# Mutating a helical minibinder against a Pontibacter SpoIIAA-like protein

The target was a SpoIIAA-like protein from Pontibacter, and the chain used here may represent a single domain of it.

Target sequence: MSVIKYDLMELVYEETGNVLNVSWSDELSVESSRFLQTVAFLFRTIQEKEVANLIIDSGMPAGGILTEEVIHCFIQNIPHTPLRKIALLESPDYLWDDNLFQVISLLITSYSLPIEISMLESRSAAKKWFSCKDKLEAIR

The site was largely helical. One side comprised the target's Gly63–Leu66 loop and the helical residues Glu68, Ile71, His72 and Ile75. The other ran from Asp93 to Ser112, mixing hydrophobic side chains such as Leu95, Phe101 and Leu106 with polar ones such as Asn99 and Gln102. The binder was an 86-residue miniprotein that laid two helices against this surface.

Starting binder sequence: QEEEEAEEEAWEAREEIIFAYAKLLQIFNKFMRKFIKKVKKKGGGDDAEEFEMIVKAYMKAFREAMMRELEEMREEMEEADEEDEQ

The two are predicted to dock like this:
């Protein structure tokens, strides 16, 4: 397990299960260029560690709007990641949670990516979900 | 060549759709945040809490409906790949 601090973001990588946990300080405005740089760093880490399972803990997103710049970053990066599962943890900011979930879901479908996204209550629920085999793996 | 140009156009078309949809979500989000703040400011604590409950329920239902539509779209793509058997 390794901890990476980047500005107001903390990344916790668990080699067992290939899980990257993402969280950031409530002081980080999600509408700022600072957040955009943070997201870019996140994608570099996902690529370098070949992360398969991502947990996003939004906390209480300051500003609360998913900006066009961040969405562009998602479009440029998510299709080229080795991600297989994205767990979005429920936060008190349900408007942010919903926007993030819907945009990523649409992106996954639009580019036919082999990625699943789910909105979950906790890290333990996410890790349990990551351990589940998909339907195709269960059928020989 | 022509195949590379066609792939690039298809990529850009998907990008345009994602941006268009995301723009609608941004507008809704900004509106709802302002409206919730106004309801809270007027001192109607019970009214604000009830309104937020309604918004949360609506957002959850909308998200679930979207997921069903996306799953149907994926299933339709799989059926199209299985040659026409009519």
């Amino acid at each position: 397990m390794s901890v990476i601090k980047y500005d107001l973001m903390e990344l916790v990588y668990e080699e067992t299960g290939n899980v990257l946990n993402v969280s950031w300080s409530d002081e980080l405005s999600v509408e700022s260029s600072r957040f955009l740089q943070t997201v870019a760093f996140l994608f570099r880490t996902i690529q370098e560690k070949e992360v398969a399972n991502l947990i996003i803990d939004s906390g209480m997103p300051a500003g609360g709007i998913l900006t066009e710049e961040v969405i562009h970053c998602f479009i440029q990066n998510i299709p080229h990641t080795p991600l297989r599962k994205i767990a979005l943890l429920e936060s008190p900011d349900y408007l942010w949670d919903d926007n993030l979930f819907q945009v990523i879901s649409l992106l996954i479908t639009s580019y036919s990516l082999p990625i699943e996204i789910s909105m979950l209550e906790s890290r333990s629920a996410a890790k349990k979900w990551f351990s589940c085999k998909d339907k195709l793996e269960a059928i020989r | 060549q022509e195949e590379e140009e066609a792939e690039e156009e298809a990529w850009e078309a998907r990008e345009e759709i994602i941006f268009a949809y995301a723009k609608l979500l941004q507008i809704f989000n900004k509106f709802m945040r302002k409206f919730i703040k106004k309801v809270k400011k007027k001192g109607g604590g019970d009214d604000a809490e009830e309104f937020e409950m309604i918004v949360k329920a609506y957002m959850k239902a909308f998200r679930e409906a979207m997921m069903r539509e996306l799953e149907e779209m994926r299933e339709e793509m799989e059926e199209a790949d299985e040659e026409d058997e009519q």

Each round mutated the working design, meaning the best binder found so far. All structures were predicted, and every effect was computed by comparing modelled interfaces, not measured.

## Round 1: L25M, F28V, I54K and R63Y

Together, L25M, F28V, I54K and R63Y were predicted to be severely damaging. Originally, binder Leu25 rested against target Asn99 and Gln102, and binder Arg63 formed a salt bridge with target Asp98; the other mutated residues made little or no contact. The variant could not be placed reliably on the target, so its contacts offered no explanation.

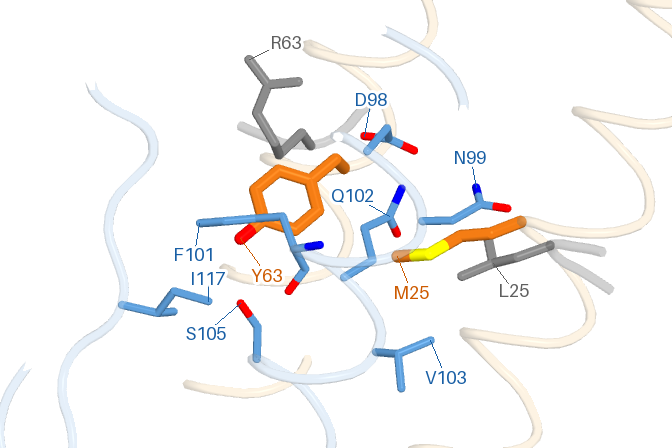
R63Y and L25M, overlaid on the earlier pose near target Asp98, Asn99, Phe101 and Gln102, with old side chains gray, new ones orange and target residues blue. Throughout, dashed lines are the polar contacts of just the one model drawn; the description keeps to bonds found in a majority of the models.

## Round 2: I36K

The single mutation I36K, in the first helix, was expected to reduce affinity sharply. Binder Ile36 had only grazed target Tyr94, yet with lysine there no dependable binding mode emerged. A charge may be poorly accommodated at this hydrophobic position, although so slight a contact did not explain the size of the effect.

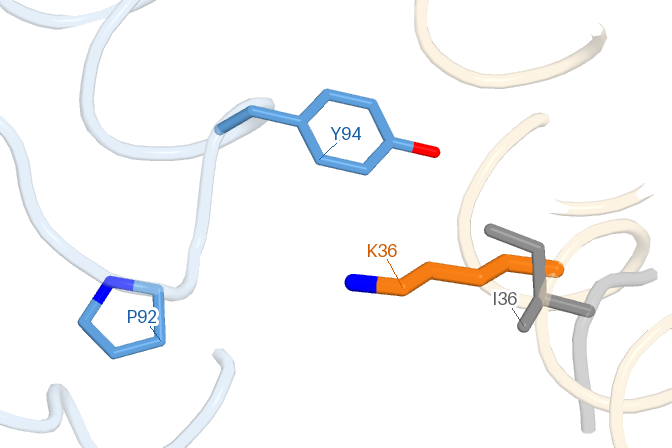
I36K beside target Pro92 and Tyr94.

## Round 3: L25M

On its own, L25M was predicted to be highly damaging. The binder's new methionine still touched target Gln102 but lacked leucine's contact with target Asn99. Both side chains are hydrophobic, which suggested that shape mattered: branched leucine may fill this space better than a flexible, unbranched chain. This mutation could have been enough to account for round 1.

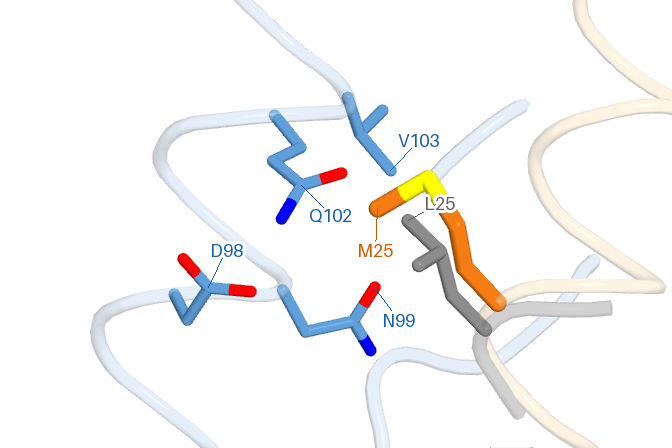
L25M among target Asp98, Asn99, Gln102 and Val103.

## Round 4: R14K, L25M, I36V and V55E

Combining R14K, L25M, I36V and V55E was expected to reduce affinity greatly. Binder Arg14 had hydrogen-bonded to the backbone of target Ser110, while binder Val55 lay against target Tyr94. No trustworthy complex was obtained for the variant, and with L25M present, the other mutations could not be judged.

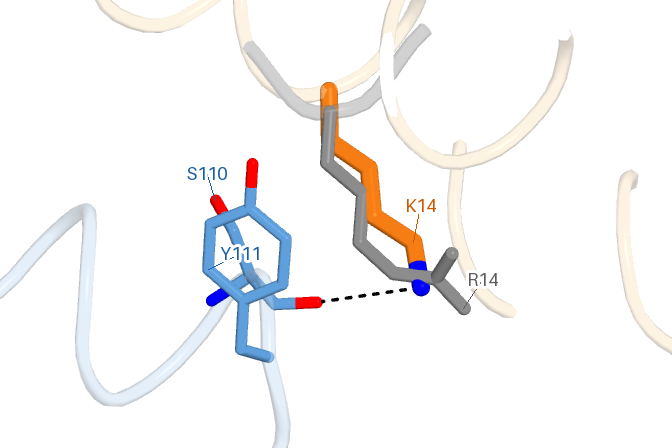
R14K near target Ser110 and Tyr111.

## Round 5: I18L, L25W, K30E and F62L

The set I18L, L25W, K30E and F62L was predicted to be strongly damaging. Like methionine, bulky tryptophan at binder position 25 reached target Gln102 but not Asn99. Binder Leu18 lost contact with target Ser110, and binder Leu62 with target Gln102. A new hydrogen bond from binder Glu30 to the backbone of target Gly64 apparently did not compensate. The starting sequence remained the working design.

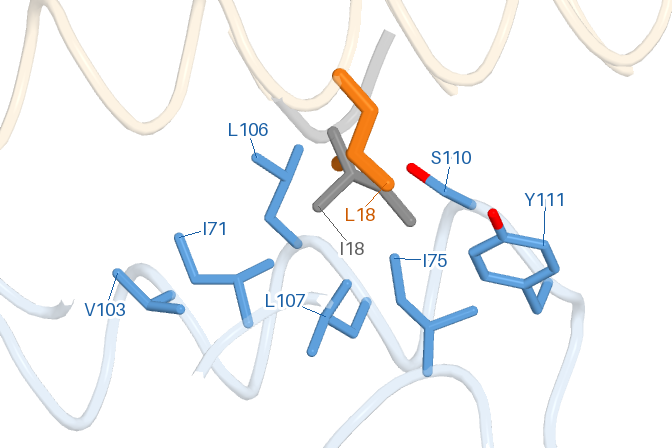
I18L with target Ile75, Leu106, Leu107, Ser110 and Tyr111.

## Round 6: W11K, I18V, N29V and L70A

Introducing W11K, I18V, N29V and L70A was expected to enhance affinity, and this variant became the working design. At binder position 29, valine gave up asparagine's hydrogen bond to the backbone of target Gly64, but nestled against target Asn99 as well as Ile65.

The other mutations trimmed contacts. Binder Lys11 no longer engaged target Pro79 or Tyr111, binder Val18 kept only target Ile75, Leu106 and Tyr111, and binder Ala70 kept only target Thr109. Elsewhere, binder Glu15 switched its hydrogen bond from target His72 to Gln76, and binder Gln26 reached target Ile71. Smaller side chains may have let the helices settle more comfortably, but no single mutation could be credited.

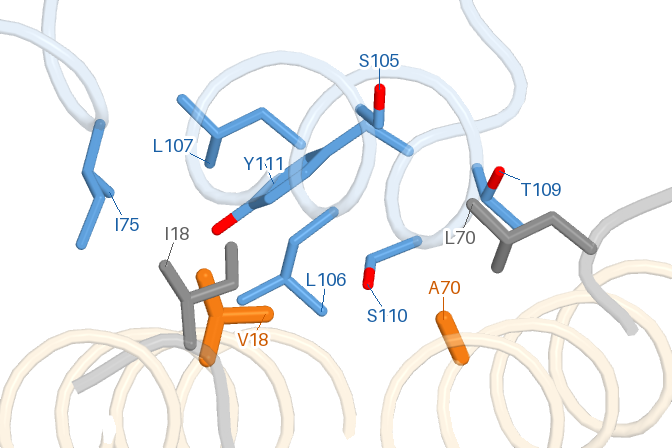
I18V and L70A against target Ile75, Ser105, Leu106, Thr109 and Tyr111.

## Round 7: K23M, Q26K, G44S and M73A

With K23M, Q26K, G44S and M73A, a large reduction in affinity was expected. Binder Met23 still touched target Glu68 but could not form lysine's salt bridge. Binder Lys26 lost glutamine's hydrogen bonds to target Asn99 and the backbone of target Leu66. Because binder positions 44 and 73 had little or no contact with the target, these polar losses were the likelier cause.

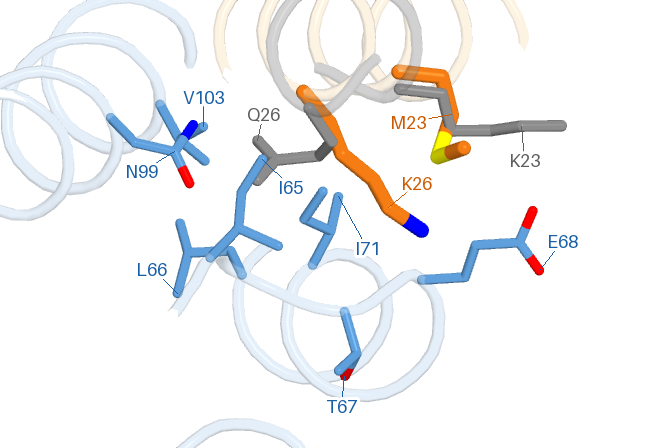
Q26K and K23M facing target Ile65, Leu66, Glu68, Ile71 and Asn99.

## Round 8: F19K, Q26R, M59L and M66V

The mutations F19K, Q26R, M59L and M66V were jointly predicted to be very damaging. Binder Arg26 gained a salt bridge with target Glu68 at the expense of glutamine's hydrogen bonds, while binder Lys19 lost the aromatic ring's packing against target Glu68 and Ile71. On the second helix, binder Leu59 and Val66 both withdrew from target Gln102. The new charge pair seemed unable to offset such widespread losses.

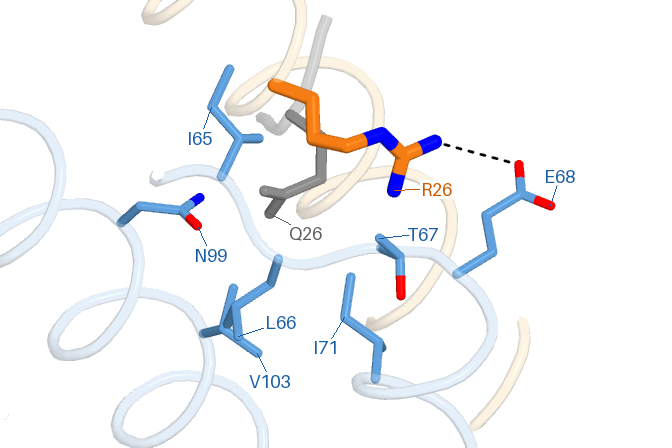
Q26R near target Ile65, Leu66, Glu68 and Asn99.

## Round 9: M67I

In the second helix, M67I was expected to reduce affinity. Binder Met67 had stretched across target Ser105, Leu106 and Thr109, whereas isoleucine met target Phe101 instead. Neighbouring contacts changed too, including loss of the backbone hydrogen bond from binder Met59 to target Gln102. The shorter, β-branched side chain appeared to alter how this helix was seated.

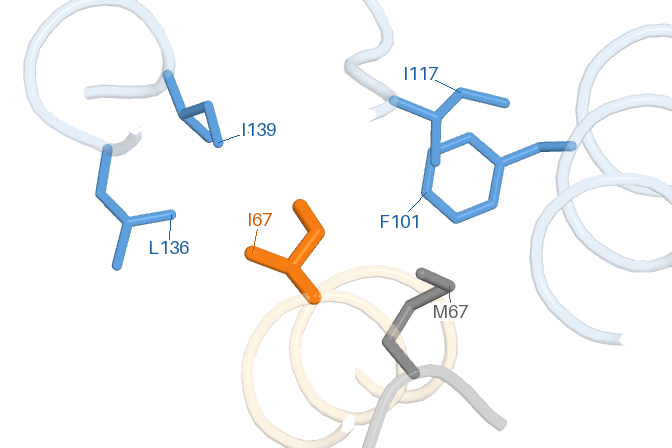
M67I near target Phe101, Ile117, Leu136 and Ile139, with the old binder overlaid on the new pose.

## Round 10: R63K

The substitution R63K was predicted to be tolerated, with essentially no change. In the working design, binder Arg63 lay against target Phe101 and Gln102, no longer forming its original salt bridge. Lysine, also long and positively charged, made the same contacts. It offered no clear gain and was not retained.

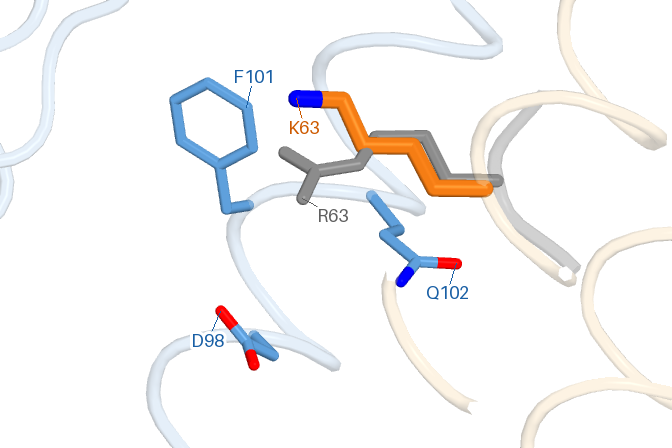
R63K beside target Asp98, Phe101 and Gln102.

## Round 11: V29H

In the first helix, V29H was predicted to be damaging. Binder His29 hydrogen-bonded to target Asp98 and the backbone of target Asn99, but left target Ile65 for Leu95. Nearby, binder Arg33 lost its hold on target Gly63 and Gly64. The added hydrogen bonds may have been worth less than contact with this loop.

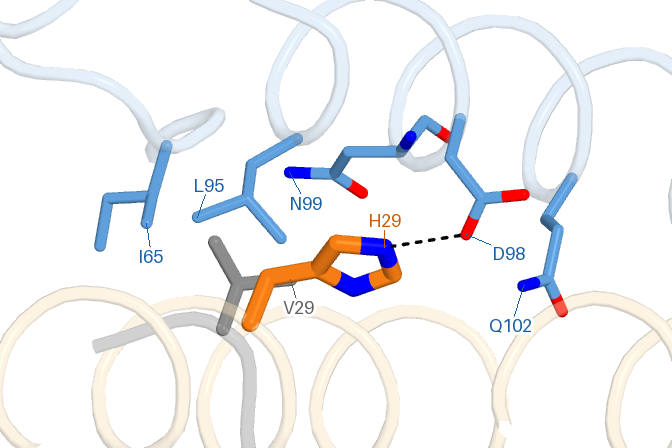
V29H among target Ile65, Leu95, Asp98 and Asn99.

## Round 12: R14G

Affinity was expected to fall with R14G. Binder Arg14 had leaned on target Tyr111, which glycine, having no side chain, could scarcely reach. Glycine also tends to destabilize helices, so lost packing and a looser first helix could both have contributed.

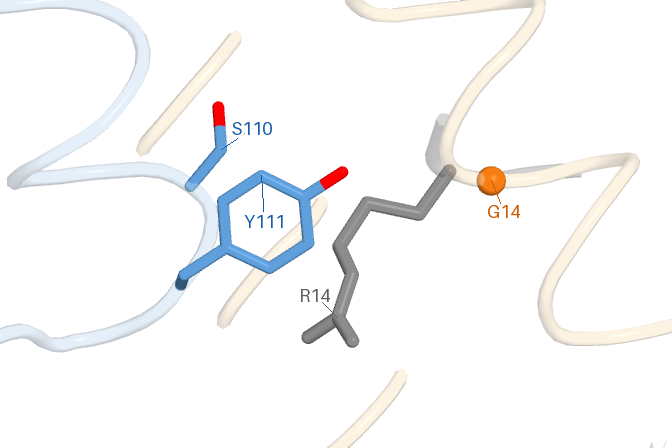
R14G next to target Ser110 and Tyr111.

## Round 13: V29Q

The mutation V29Q was expected to reduce affinity. Binder Gln29 hydrogen-bonded to the backbone of target Leu95 but lost target Ile65, and binder Arg33 again released target Gly63 and Gly64. The parallel with histidine suggested that longer polar side chains here disturb the fit against the loop.

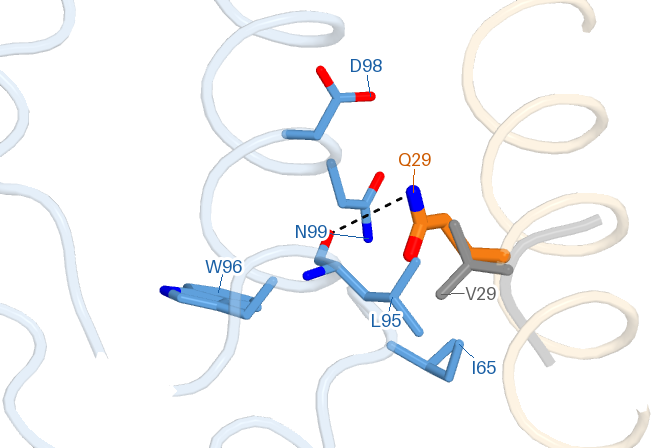
V29Q with target Ile65, Leu95, Trp96 and Asn99.

## Round 14: R63Y

Made alone, R63Y was predicted to be advantageous, and it entered the working design. Binder Tyr63 preserved the contacts with target Phe101 and Gln102 and added target Ser105. Its broad ring probably covered this helical surface better than arginine or lysine. In round 1, the accompanying mutations or the different background had presumably masked any benefit.

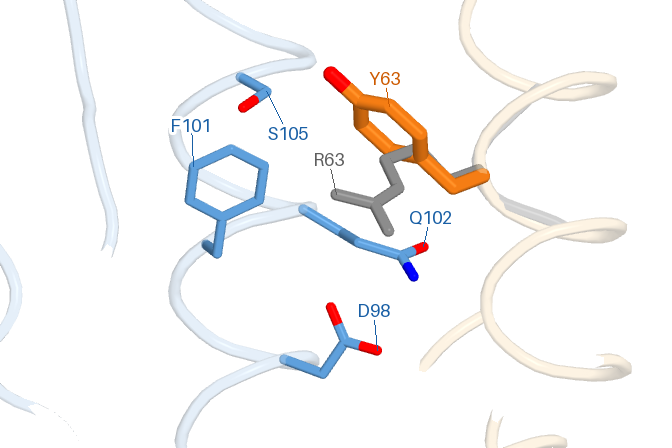
R63Y against target Asp98, Phe101, Gln102 and Ser105.

## Round 15: K23Y, R33N, M67N and E78T

A variant carrying K23Y, R33N, M67N and E78T was expected to have much lower affinity. Binder Arg33 had formed a salt bridge with target Asp93, hydrogen-bonded to the backbone of target Gly64 and touched target Gly63 and Leu95. Short, neutral asparagine only brushed this region. Binder Tyr23 also lost target Glu68, and binder Asn67 lost target Ser105, so the effect could not be assigned to R33N alone. Binder position 78 was peripheral.

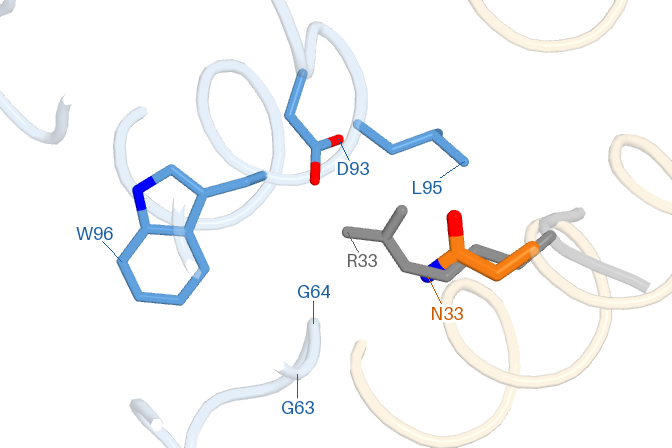
R33N near target Gly63, Gly64, Asp93 and Leu95.

## Round 16: M67I

Repeated with binder Tyr63 in place, M67I was predicted to be tolerated, making no appreciable difference, and was not kept. This time isoleucine matched methionine's contacts with target Ser105 and Thr109. Only R63Y distinguished this background from that of round 9, so the tyrosine may have steadied the second helix.

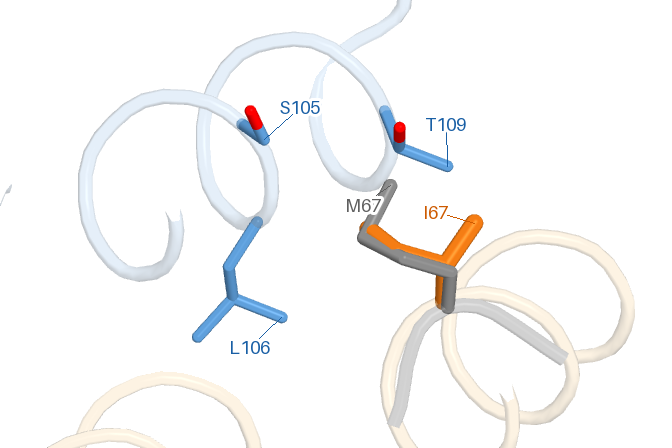
M67I alongside target Ser105, Leu106 and Thr109.

## Round 17: E52Q, V55D, Y63L and M73L

The second-helix mutations E52Q, V55D, Y63L and M73L were predicted to be severely damaging as a group. Binder Leu63 retained target Gln102 but lost target Phe101 and Ser105. Binder Asp55 hydrogen-bonded to target Tyr94, yet brought a charge against hydrophobic target Leu95. Either change could have been costly, whereas contacts at binder positions 52 and 73 changed little.

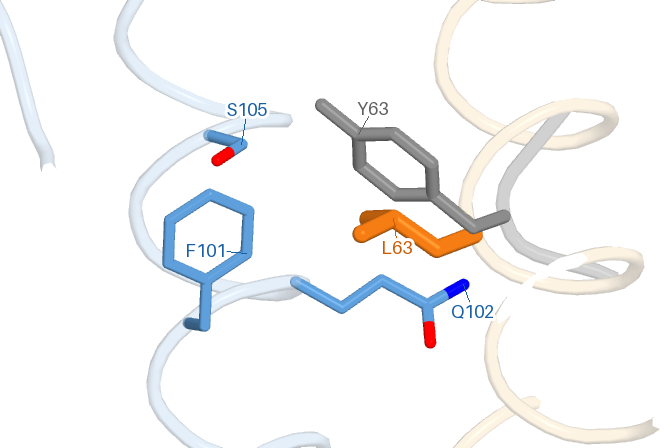
Y63L facing target Phe101, Gln102 and Ser105.

## The resulting design

The best design was that of round 14, carrying W11K, I18V, N29V, R63Y and L70A. Together these mutations were expected to enhance affinity greatly over the starting binder.

Final binder sequence: QEEEEAEEEAKEAREEIVFAYAKLLQIFVKFMRKFIKKVKKKGGGDDAEEFEMIVKAYMKAFYEAMMREAEEMREEMEEADEEDEQ

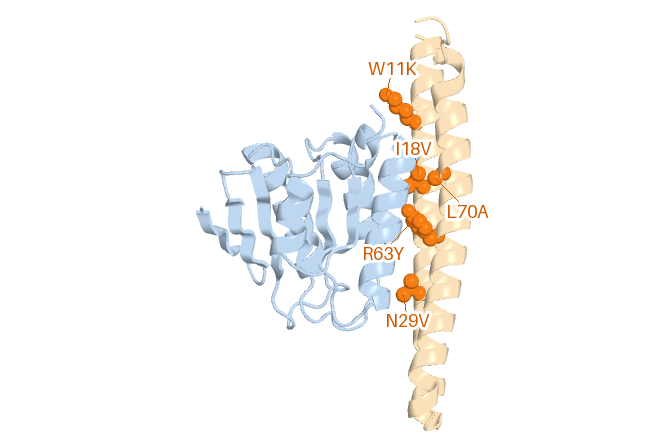
The final complex, with the target pale blue, the binder pale orange and side chains that differ from the start as orange spheres.

## What this target wants from a binder

On the binder's first helix, the predictions favored branched hydrophobic side chains at the centre: Leu25 against target Asn99 and Gln102, and compact Val29 against target Ile65 and Asn99. Binder Val18 and Phe19 covered the patch around target Ile75, and binder Arg14 reached target Tyr111. Long polar side chains completed this face, with binder Lys23 at target Glu68, binder Gln26 at target Leu66 and Asn99, and binder Arg33 at target Gly64 and Asp93. Support for binder positions 18, 19, 23, 26 and 33 came only from contacts and combined mutations.

On the second helix, the predictions favored aromatic Tyr63 across target Phe101, Gln102 and Ser105, flanked by binder Met59, Met66 and Met67. Isoleucine was tolerated at binder position 67 only alongside that tyrosine.

Among single changes to the binder, the predictions argued against methionine at 25, histidine or glutamine at 29, lysine at 36 and glycine at 14. More broadly, they disfavored variants that gained a hydrogen bond or salt bridge while giving up close packing at the centre of the site.